# Antibody swaps against a Parcubacteria heavy metal transporter

The target is a heavy metal transporter from the Parcubacteria group, possibly a single domain of it. The antibody Fv studied here meets a site made of helical surface and neighbouring loops.

Target sequence: METMNITISGMHCASCSRLITMDLEDIGVVVKINEQHNTGEIVFDPGKITREKIFDQIRKTGYEARELVS

Starting Fv: VH: QVQLLESGGKLVKPGGSLRLSCAASGFTFSESSMIWIRQAPGKGLEWISYINDDGGYKIYADSLMGRFTISRDNAKNSLYLQMNSLRTEDTAVYYCARNVIERKPGSNEKIIDFHWGQGTLVTVSS VL: DIVMTQSPLSLPVTPGEPASISCRSSQSVLHANRYTFLEWYLQKPGQSPQLLIYLASNRDSGVPDRFSGSGSGTDFTLKISRVEAEDAGVYYCMQSLQFPLTFGGGTKVEIK

Predicted complex (target, then binder):
Amino acid sequence: METMNITISGMHCASCSRLITMDLEDIGVVVKINEQHNTGEIVFDPGKITREKIFDQIRKTGYEARELVS
Amino acid sequence: QVQLLESGGKLVKPGGSLRLSCAASGFTFSESSMIWIRQAPGKGLEWISYINDDGGYKIYADSLMGRFTISRDNAKNSLYLQMNSLRTEDTAVYYCARNVIERKPGSNEKIIDFHWGQGTLVTVSS
Amino acid sequence: DIVMTQSPLSLPVTPGEPASISCRSSQSVLHANRYTFLEWYLQKPGQSPQLLIYLASNRDSGVPDRFSGSGSGTDFTLKISRVEAEDAGVYYCMQSLQFPLTFGGGTKVEIK
Repeated sequence: METMNITISGMHCASCSRLITMDLEDIGVVVKINEQHNTGEIVFDPGKITREKIFDQIRKTGYEARELVS
Repeated sequence: QVQLLESGGKLVKPGGSLRLSCAASGFTFSESSMIWIRQAPGKGLEWISYINDDGGYKIYADSLMGRFTISRDNAKNSLYLQMNSLRTEDTAVYYCARNVIERKPGSNEKIIDFHWGQGTLVTVSS
Repeated sequence: DIVMTQSPLSLPVTPGEPASISCRSSQSVLHANRYTFLEWYLQKPGQSPQLLIYLASNRDSGVPDRFSGSGSGTDFTLKISRVEAEDAGVYYCMQSLQFPLTFGGGTKVEIK
């Protein structure tokens, strides 16, 4: 299991966080969203799903995201 | 059975303060965002505030002019609205509500998991 | 802010006849995620609002099929195919696309 921190743009609605969470759960990915800062913490198994697939799923849900690199 | 029960509404004088409570049961309160909505007598509905599940994100209608504070206590399944510097135009029935998009069980379809309380009346009058 | 405009303000209806209520938003309530964040509520006398239609066209559980929602973008319609006495009350549309959440001014349906 790996953890990835991301920024998420386009979360302007009351349901946005819940929609993203549900759609990532559909591909086996857990996210904790911080609506105040437009960020998310993603937990995933890199042996089962790639970062590219995760970002594609968020884009299909109608949002944009990028990895935060410290 | 989802239930939301507001309390604390009463008659107060202009300039006064009042705290409303909303008791929640029948769902996982700590995982749900909540809103407050009000309705002045004989008037329509006005959204006034939103709070996310852990209370880290709060939004207020501009018409409140910073006079109200939303908060929650997830250990007590309770939502609050602190109202300060009350004005006669704040006279209304106040509703707490949840209005959350969710997955319909056994389906890819999305639904709105909707519930409003029965309301509590706040009257601001000299 | 997205302004929601309802018409008519008052709608007297004979039982068994159809009714139609219009809601117009000042900008699109279609999200980039393809959902249309438009809901319809009924507030019966002395009660809190209850959900009728969510995401523009879907009936909430237990809502009779005589209620239907339609529309796109900025223009929405709630139809009642055959009005019954229990349908009396004030109908509101609401957008939940963005904060602030905003309601239409309401349409009072009265049974003649």

Binder residues carry H: for the heavy chain or L: for the light chain, and target residues have no prefix. Numbering is sequential along each chain.

The site's helical part includes S15, basic R18, hydrophobic L19 and M22, and acidic D23, E25 and D26. Its loops include H12, C13, A14, E35, Q36, G62 and Y63. All structures and binding changes here are computed rather than measured. Each mutant is built on the current lead, the best design so far.

## Mutant 1

Q: What does L:A32→N, in CDR-L1, do?

A: It gives a predicted gain and becomes the current lead. Alanine only grazes G62, whereas asparagine rests against T61 and G62 and hydrogen-bonds to the backbone of K60 and T61. Elsewhere, L:R34 gains a salt bridge to D23 and L:L97 a backbone bond to A14, while H:I101 leaves S15. An amide suits exposed backbone, though the wider adjustments may also contribute.

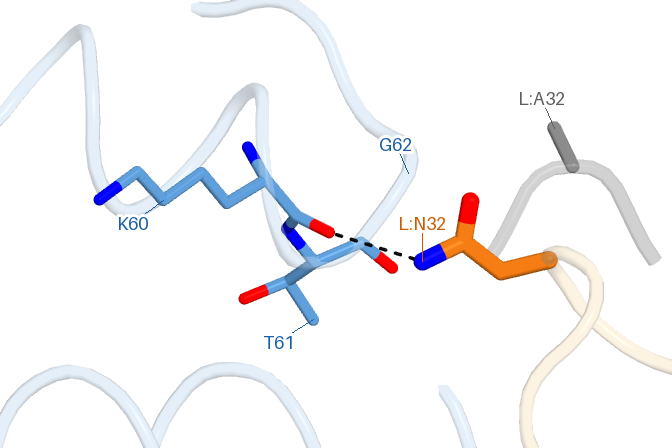
L:A32→N beside K60, T61 and G62, with the old side chain gray, the new one orange and target residues blue. The close-ups each come from a single predicted structure, whose polar contacts are dashed; some don't hold up in repeat predictions, and the text doesn't count them.

## Mutant 2

Q: How does H:D53→M/H:I101→R, in CDR-H2 and CDR-H3, fare?

A: The predicted loss is large, and both swaps are dropped. In the current lead, H:D53 pairs with K32, and H:I101 lies against R18 and M22. The mutant cannot be placed reliably, so its contacts are unknown. Removing a salt bridge or putting a positive charge near R18 could each be responsible.

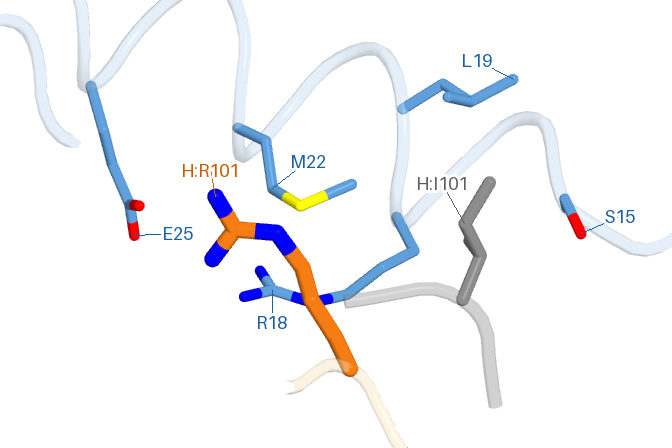
H:I101→R overlaid on the earlier design's pose, with S15, R18, L19, M22 and E25.

## Mutant 3

Q: What follows from H:N108→D in CDR-H3?

A: Predicted binding hardly moves, and the current lead stays. Neither side chain holds a lasting contact with the target, so the new charge has no evident partner. L:F37 slips off L19 without apparent cost.

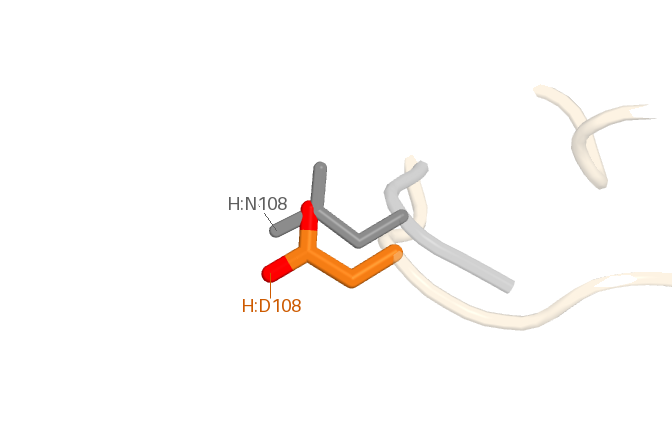
H:N108→D, with no target residue near enough to draw.

## Mutant 4

Q: What is the effect of L:N32→E/L:D60→A, in CDR-L1 and CDR-L2?

A: A predicted gain carries both swaps forward. Glutamate gives up asparagine's backbone bonds and merely brushes T61 and G62, while L:H31 shifts from Y63 to C13. Position L:60 has no stable contact in either form. These contacts do not explain the gain, but they suggest that asparagine's bonds are dispensable.

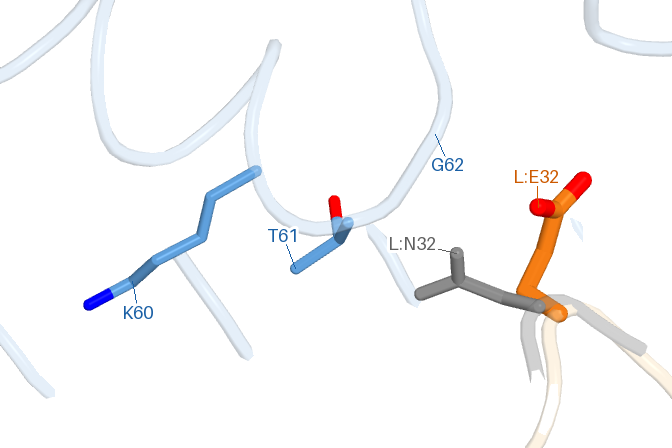
L:N32→E beside K60, T61 and G62.

## Mutant 5

Q: How does H:K58→M/H:V100→T/H:D113→Y/L:E32→N, spanning CDR-H2, CDR-H3 and CDR-L1, compare?

A: The set brings a predicted gain and becomes the current lead. The restored L:N32 bonds to the K60 backbone and sits against G62. The three heavy-chain positions make no persistent contact before or after.

Around them, H:E31 replaces H:E102 as the salt-bridge partner of R18, H:N99 bonds to S15, and H:Y50 meets A14. H:D53 loses K32, and L:H31 loses C13. The loops may have resettled, but no single swap can take the credit.

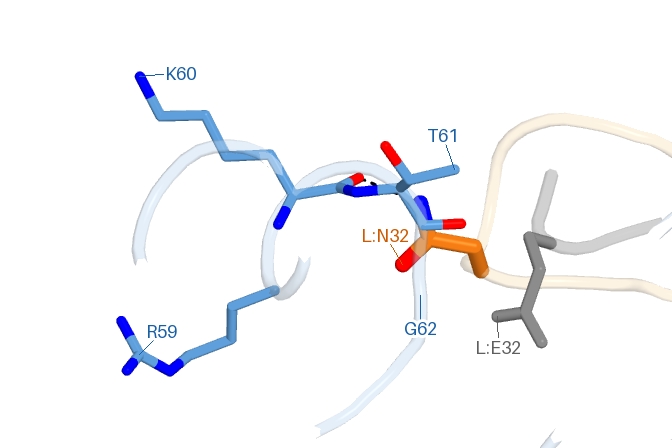
L:E32→N with R59, K60, T61 and G62.

## Mutant 6

Q: What happens with H:K110→F in CDR-H3?

A: The result is a predicted loss, so lysine stays. Lysine lies across L19 and M22 while forming salt bridges with D23 and D26. Phenylalanine keeps the packing but cannot pair with acids. H:R103 also turns toward D23, leaving M22 and E25. This patch appears to suit a side chain with a nonpolar stem and a positive tip.

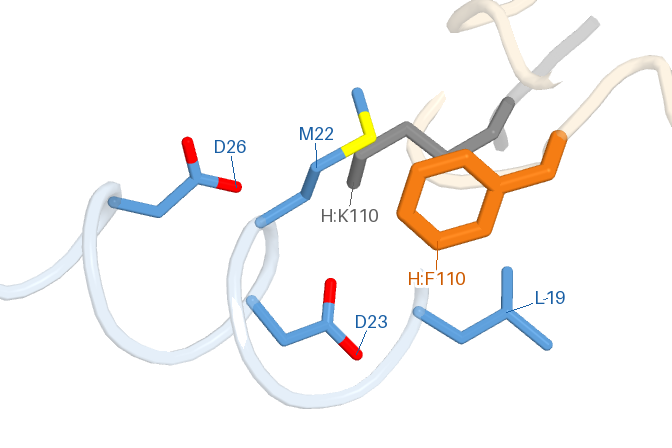
H:K110→F among L19, M22, D23 and D26.

## Mutant 7

Q: What comes of H:I101→V/H:S107→T/L:N32→P/L:R34→G, in CDR-H3 and CDR-L1?

A: The prediction is roughly level, and the set is not adopted. Valine keeps isoleucine's contacts with S15, R18 and M22 and adds L19, while H:107 remains unengaged. Proline still meets G62 but loses the bond to K60. Glycine removes arginine's links to D23 and the K60 backbone.

New contacts form at Y63 and C13, while H:K110 loses D26 and L:H31 loses its bonds to T61 and Y63. Opposing effects may be cancelling.

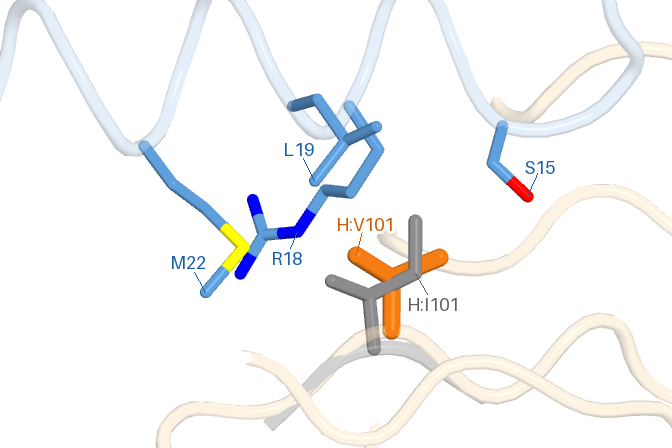
H:I101→V against S15, R18, L19 and M22.

## Mutant 8

Q: What does the CDR-L1 swap L:R34→G do alone?

A: It yields a predicted gain and joins the current lead. Arginine's salt bridge to D23 and bond to the K60 backbone vanish, and glycine makes no lasting contact. However, L:H31 trades its bonds to T61 and Y63 for one to the G10 backbone and settles against C13 and C16. H:Y50 leaves A14.

Glycine may let the loop fit the cysteines better. By inference, the other swaps in mutant 7 together offset this benefit.

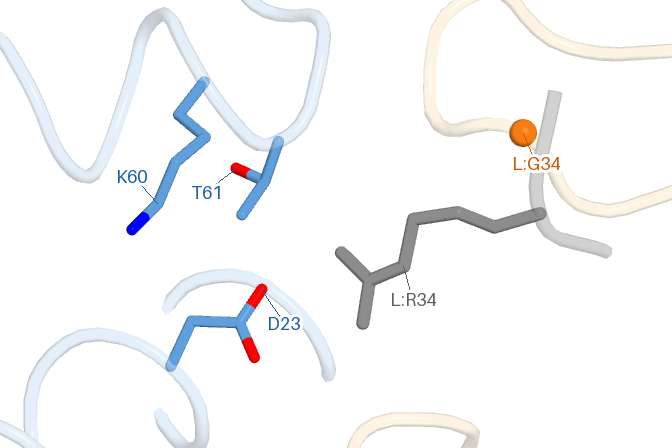
L:R34→G near D23, K60 and T61.

## Mutant 9

Q: How does H:E31→F, in CDR-H1, fare?

A: There is no clear predicted gain or loss, and glutamate is retained. Its salt bridge to R18 gives way to a ring lying against the same residue. Arginine can partner either acids or aromatic rings, which may make this an even trade.

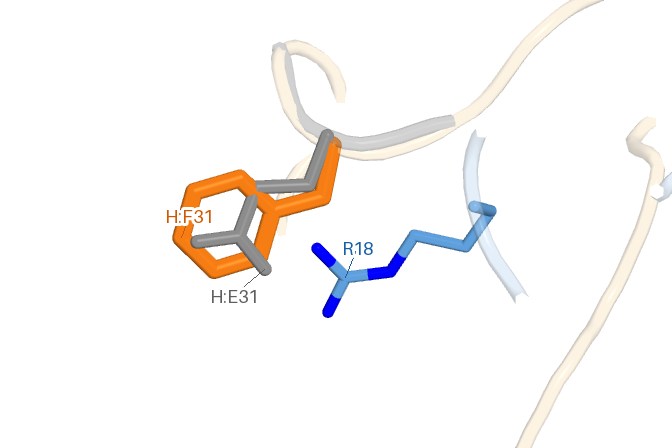
H:E31→F beside R18.

## Mutant 10

Q: What follows from H:G56→R/L:L97→T, in CDR-H2 and CDR-L3?

A: Modelled binding holds about steady, so neither swap is kept. H:56 finds no consistent partner as glycine or arginine. L:L97 touches H12 and bonds to it through its own backbone, whereas threonine bonds backbone to backbone with C13. Such bonds need no particular side chain, which may explain the tolerance. Meanwhile, L:F37 gains L19 and H:Y50 loses its bond to E35.

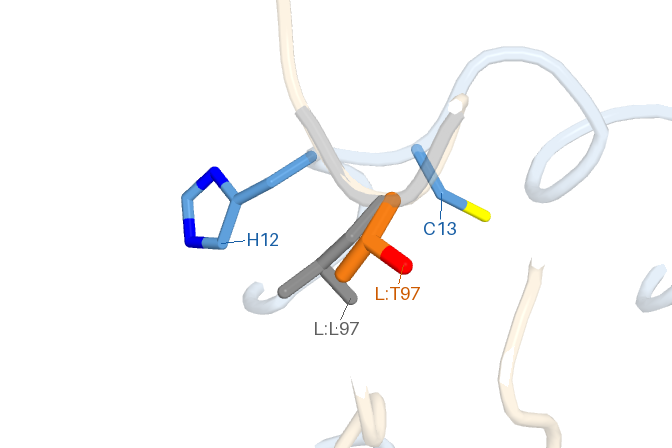
L:L97→T with H12 and C13.

## Mutant 11

Q: What is the effect of H:Y50→L/H:N52→Y/L:L97→N/L:F99→N, in CDR-H2 and CDR-L3?

A: The prediction is close to a tie, and the current lead stands. Both heavy-chain positions lose their hydrogen bonds to E35, with leucine now resting on A14 and tyrosine on E35. Acidic H:D54 also ends up near E35.

The light chain makes the opposite trade, giving up packing on H12 and A14. L:N97 keeps the backbone bond to H12, L:N99 bonds to the backbone of H12 and A14, and L:H31 bonds to H12. Polar gains on one side may balance polar losses on the other.

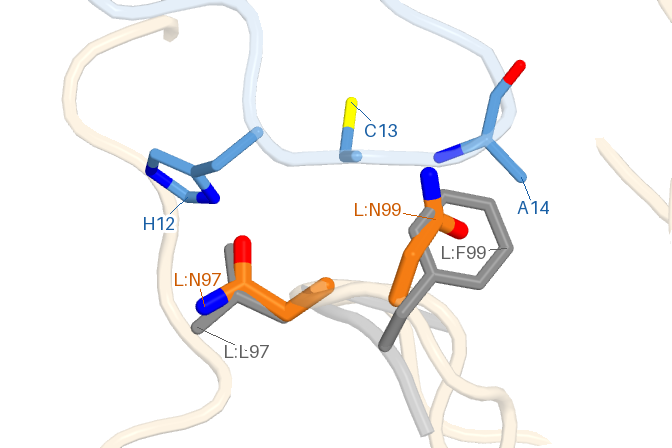
L:L97→N/L:F99→N beside H12, C13 and A14.

## Mutant 12

Q: What happens with H:N99→T in CDR-H3?

A: A predicted loss keeps asparagine in place. Its hydrogen bond to S15 disappears, and threonine instead lies against A14, as does H:Y50. The shorter, branched side chain probably cannot reach S15, and the added packing seems not to compensate.

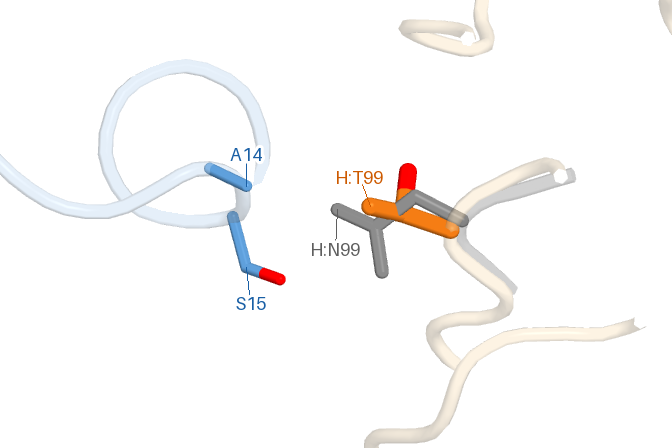
H:N99→T next to A14 and S15.

## Mutant 13

Q: How does H:Y57→W/H:N99→S/H:F114→N/L:Y35→F, across CDR-H2, CDR-H3 and CDR-L1, compare?

A: It shows a predicted loss and is set aside. H:W57 still covers E35 and Q36, and L:F35 still meets L19. H:S99 lacks the bond to S15, and H:N114 loses a faint contact with A14. R18 switches from H:E31 to H:E102, H:Y50 releases E35, and H:I101 leaves M22. The missing S15 bond echoes mutant 12, although the other swaps may share the blame.

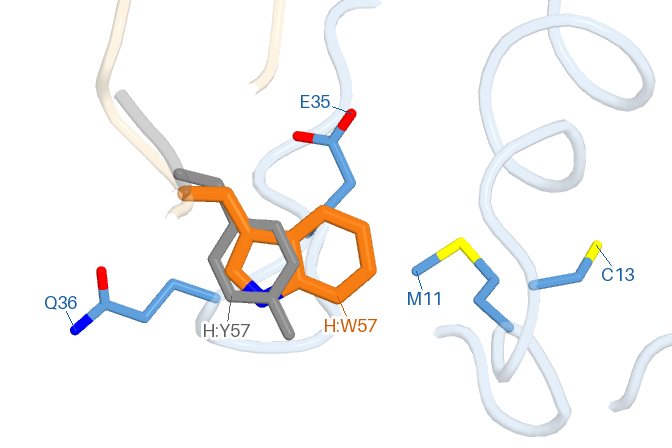
H:Y57→W with M11, C13, E35 and Q36.

## Mutant 14

Q: What comes of L:N32→G/L:Y35→I/L:S96→K/L:L97→I, in CDR-L1 and CDR-L3?

A: A large predicted loss leaves the current lead unchanged. L:I35 scarcely reaches L19, where tyrosine sat snugly. L:I97 loses the backbone bond to H12 and only skims H12 and C13. L:G32 and L:K96 touch the target lightly, like their predecessors, and the lysine gains no acidic partner there.

L:H31 also leaves C13 and C16, and H:R103 loses E25, though the heavy chain gains contacts at A14. A general loosening of the light chain's fit is plausible, but no swap is isolated.

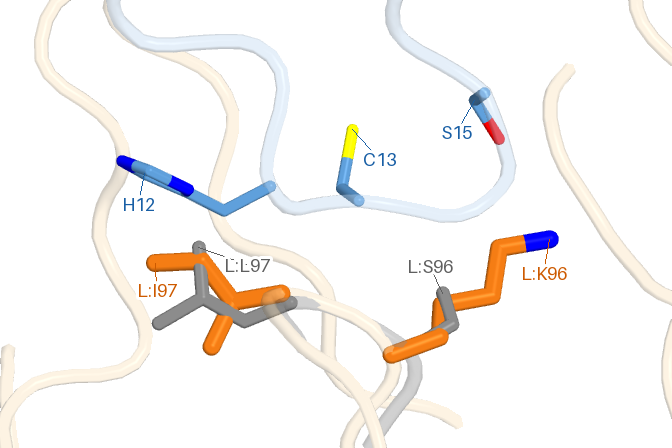
L:S96→K/L:L97→I near H12, C13 and S15.

## Mutant 15

Q: What does the CDR-H2 swap H:Y57→W do alone?

A: Predicted binding is essentially unchanged, and tyrosine stays. Either ring covers E35 and Q36. H:D53 regains its salt bridge to K32 as H:Y50 loses its bond to E35. The loss in mutant 13 therefore probably involves its other swaps.

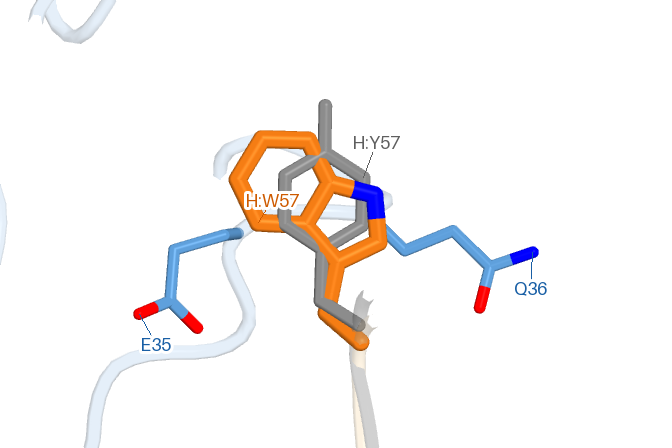
H:Y57→W against E35 and Q36.

## The best design

Mutant 8 is the best overall, with a large predicted gain over the start and a confidently modelled interface. It carries H:K58→M/H:V100→T/H:D113→Y/L:A32→N/L:R34→G/L:D60→A.

Final Fv: VH: QVQLLESGGKLVKPGGSLRLSCAASGFTFSESSMIWIRQAPGKGLEWISYINDDGGYMIYADSLMGRFTISRDNAKNSLYLQMNSLRTEDTAVYYCARNTIERKPGSNEKIIYFHWGQGTLVTVSS VL: DIVMTQSPLSLPVTPGEPASISCRSSQSVLHNNGYTFLEWYLQKPGQSPQLLIYLASNRASGVPDRFSGSGSGTDFTLKISRVEAEDAGVYYCMQSLQFPLTFGGGTKVEIK

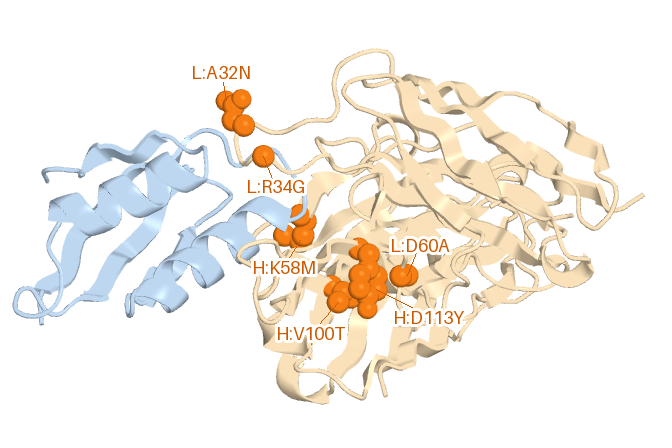
The whole final complex, with the target pale blue, the binder pale orange and side chains that differ from the start as orange spheres.

## What this target wants

On the helical surface, the predictions favor a CDR-H3 that combines packing with positive charge. H:K110 and H:R103 cover the L19 and M22 patch and reach D23, E25 and D26, supported by nonpolar H:I101 and H:I112. Asparagine is preferred at H:99, where it bonds to S15. R18 accepts glutamate or phenylalanine at H:31.

In the light chain, the predictions favor glycine at L:34, with L:H31 against C13 and C16. Asparagine is preferred to alanine at L:32. L:N33 meets Y63, aromatic L:Y35 and L:F37 cover L19, C13 and S15, and the L:97 backbone bonds to the H12 loop. Around E35 and Q36, CDR-H2 is more tolerant, taking tyrosine or tryptophan at H:57.

The predictions argue against phenylalanine at H:110 and shorter side chains at H:99. They most strongly disfavor two combinations: H:D53→M/H:I101→R and L:N32→G/L:Y35→I/L:S96→K/L:L97→I. A residue's own contacts are an incomplete guide, since removing the salt bridge at L:34 brings a predicted gain as its neighbour finds a new fit.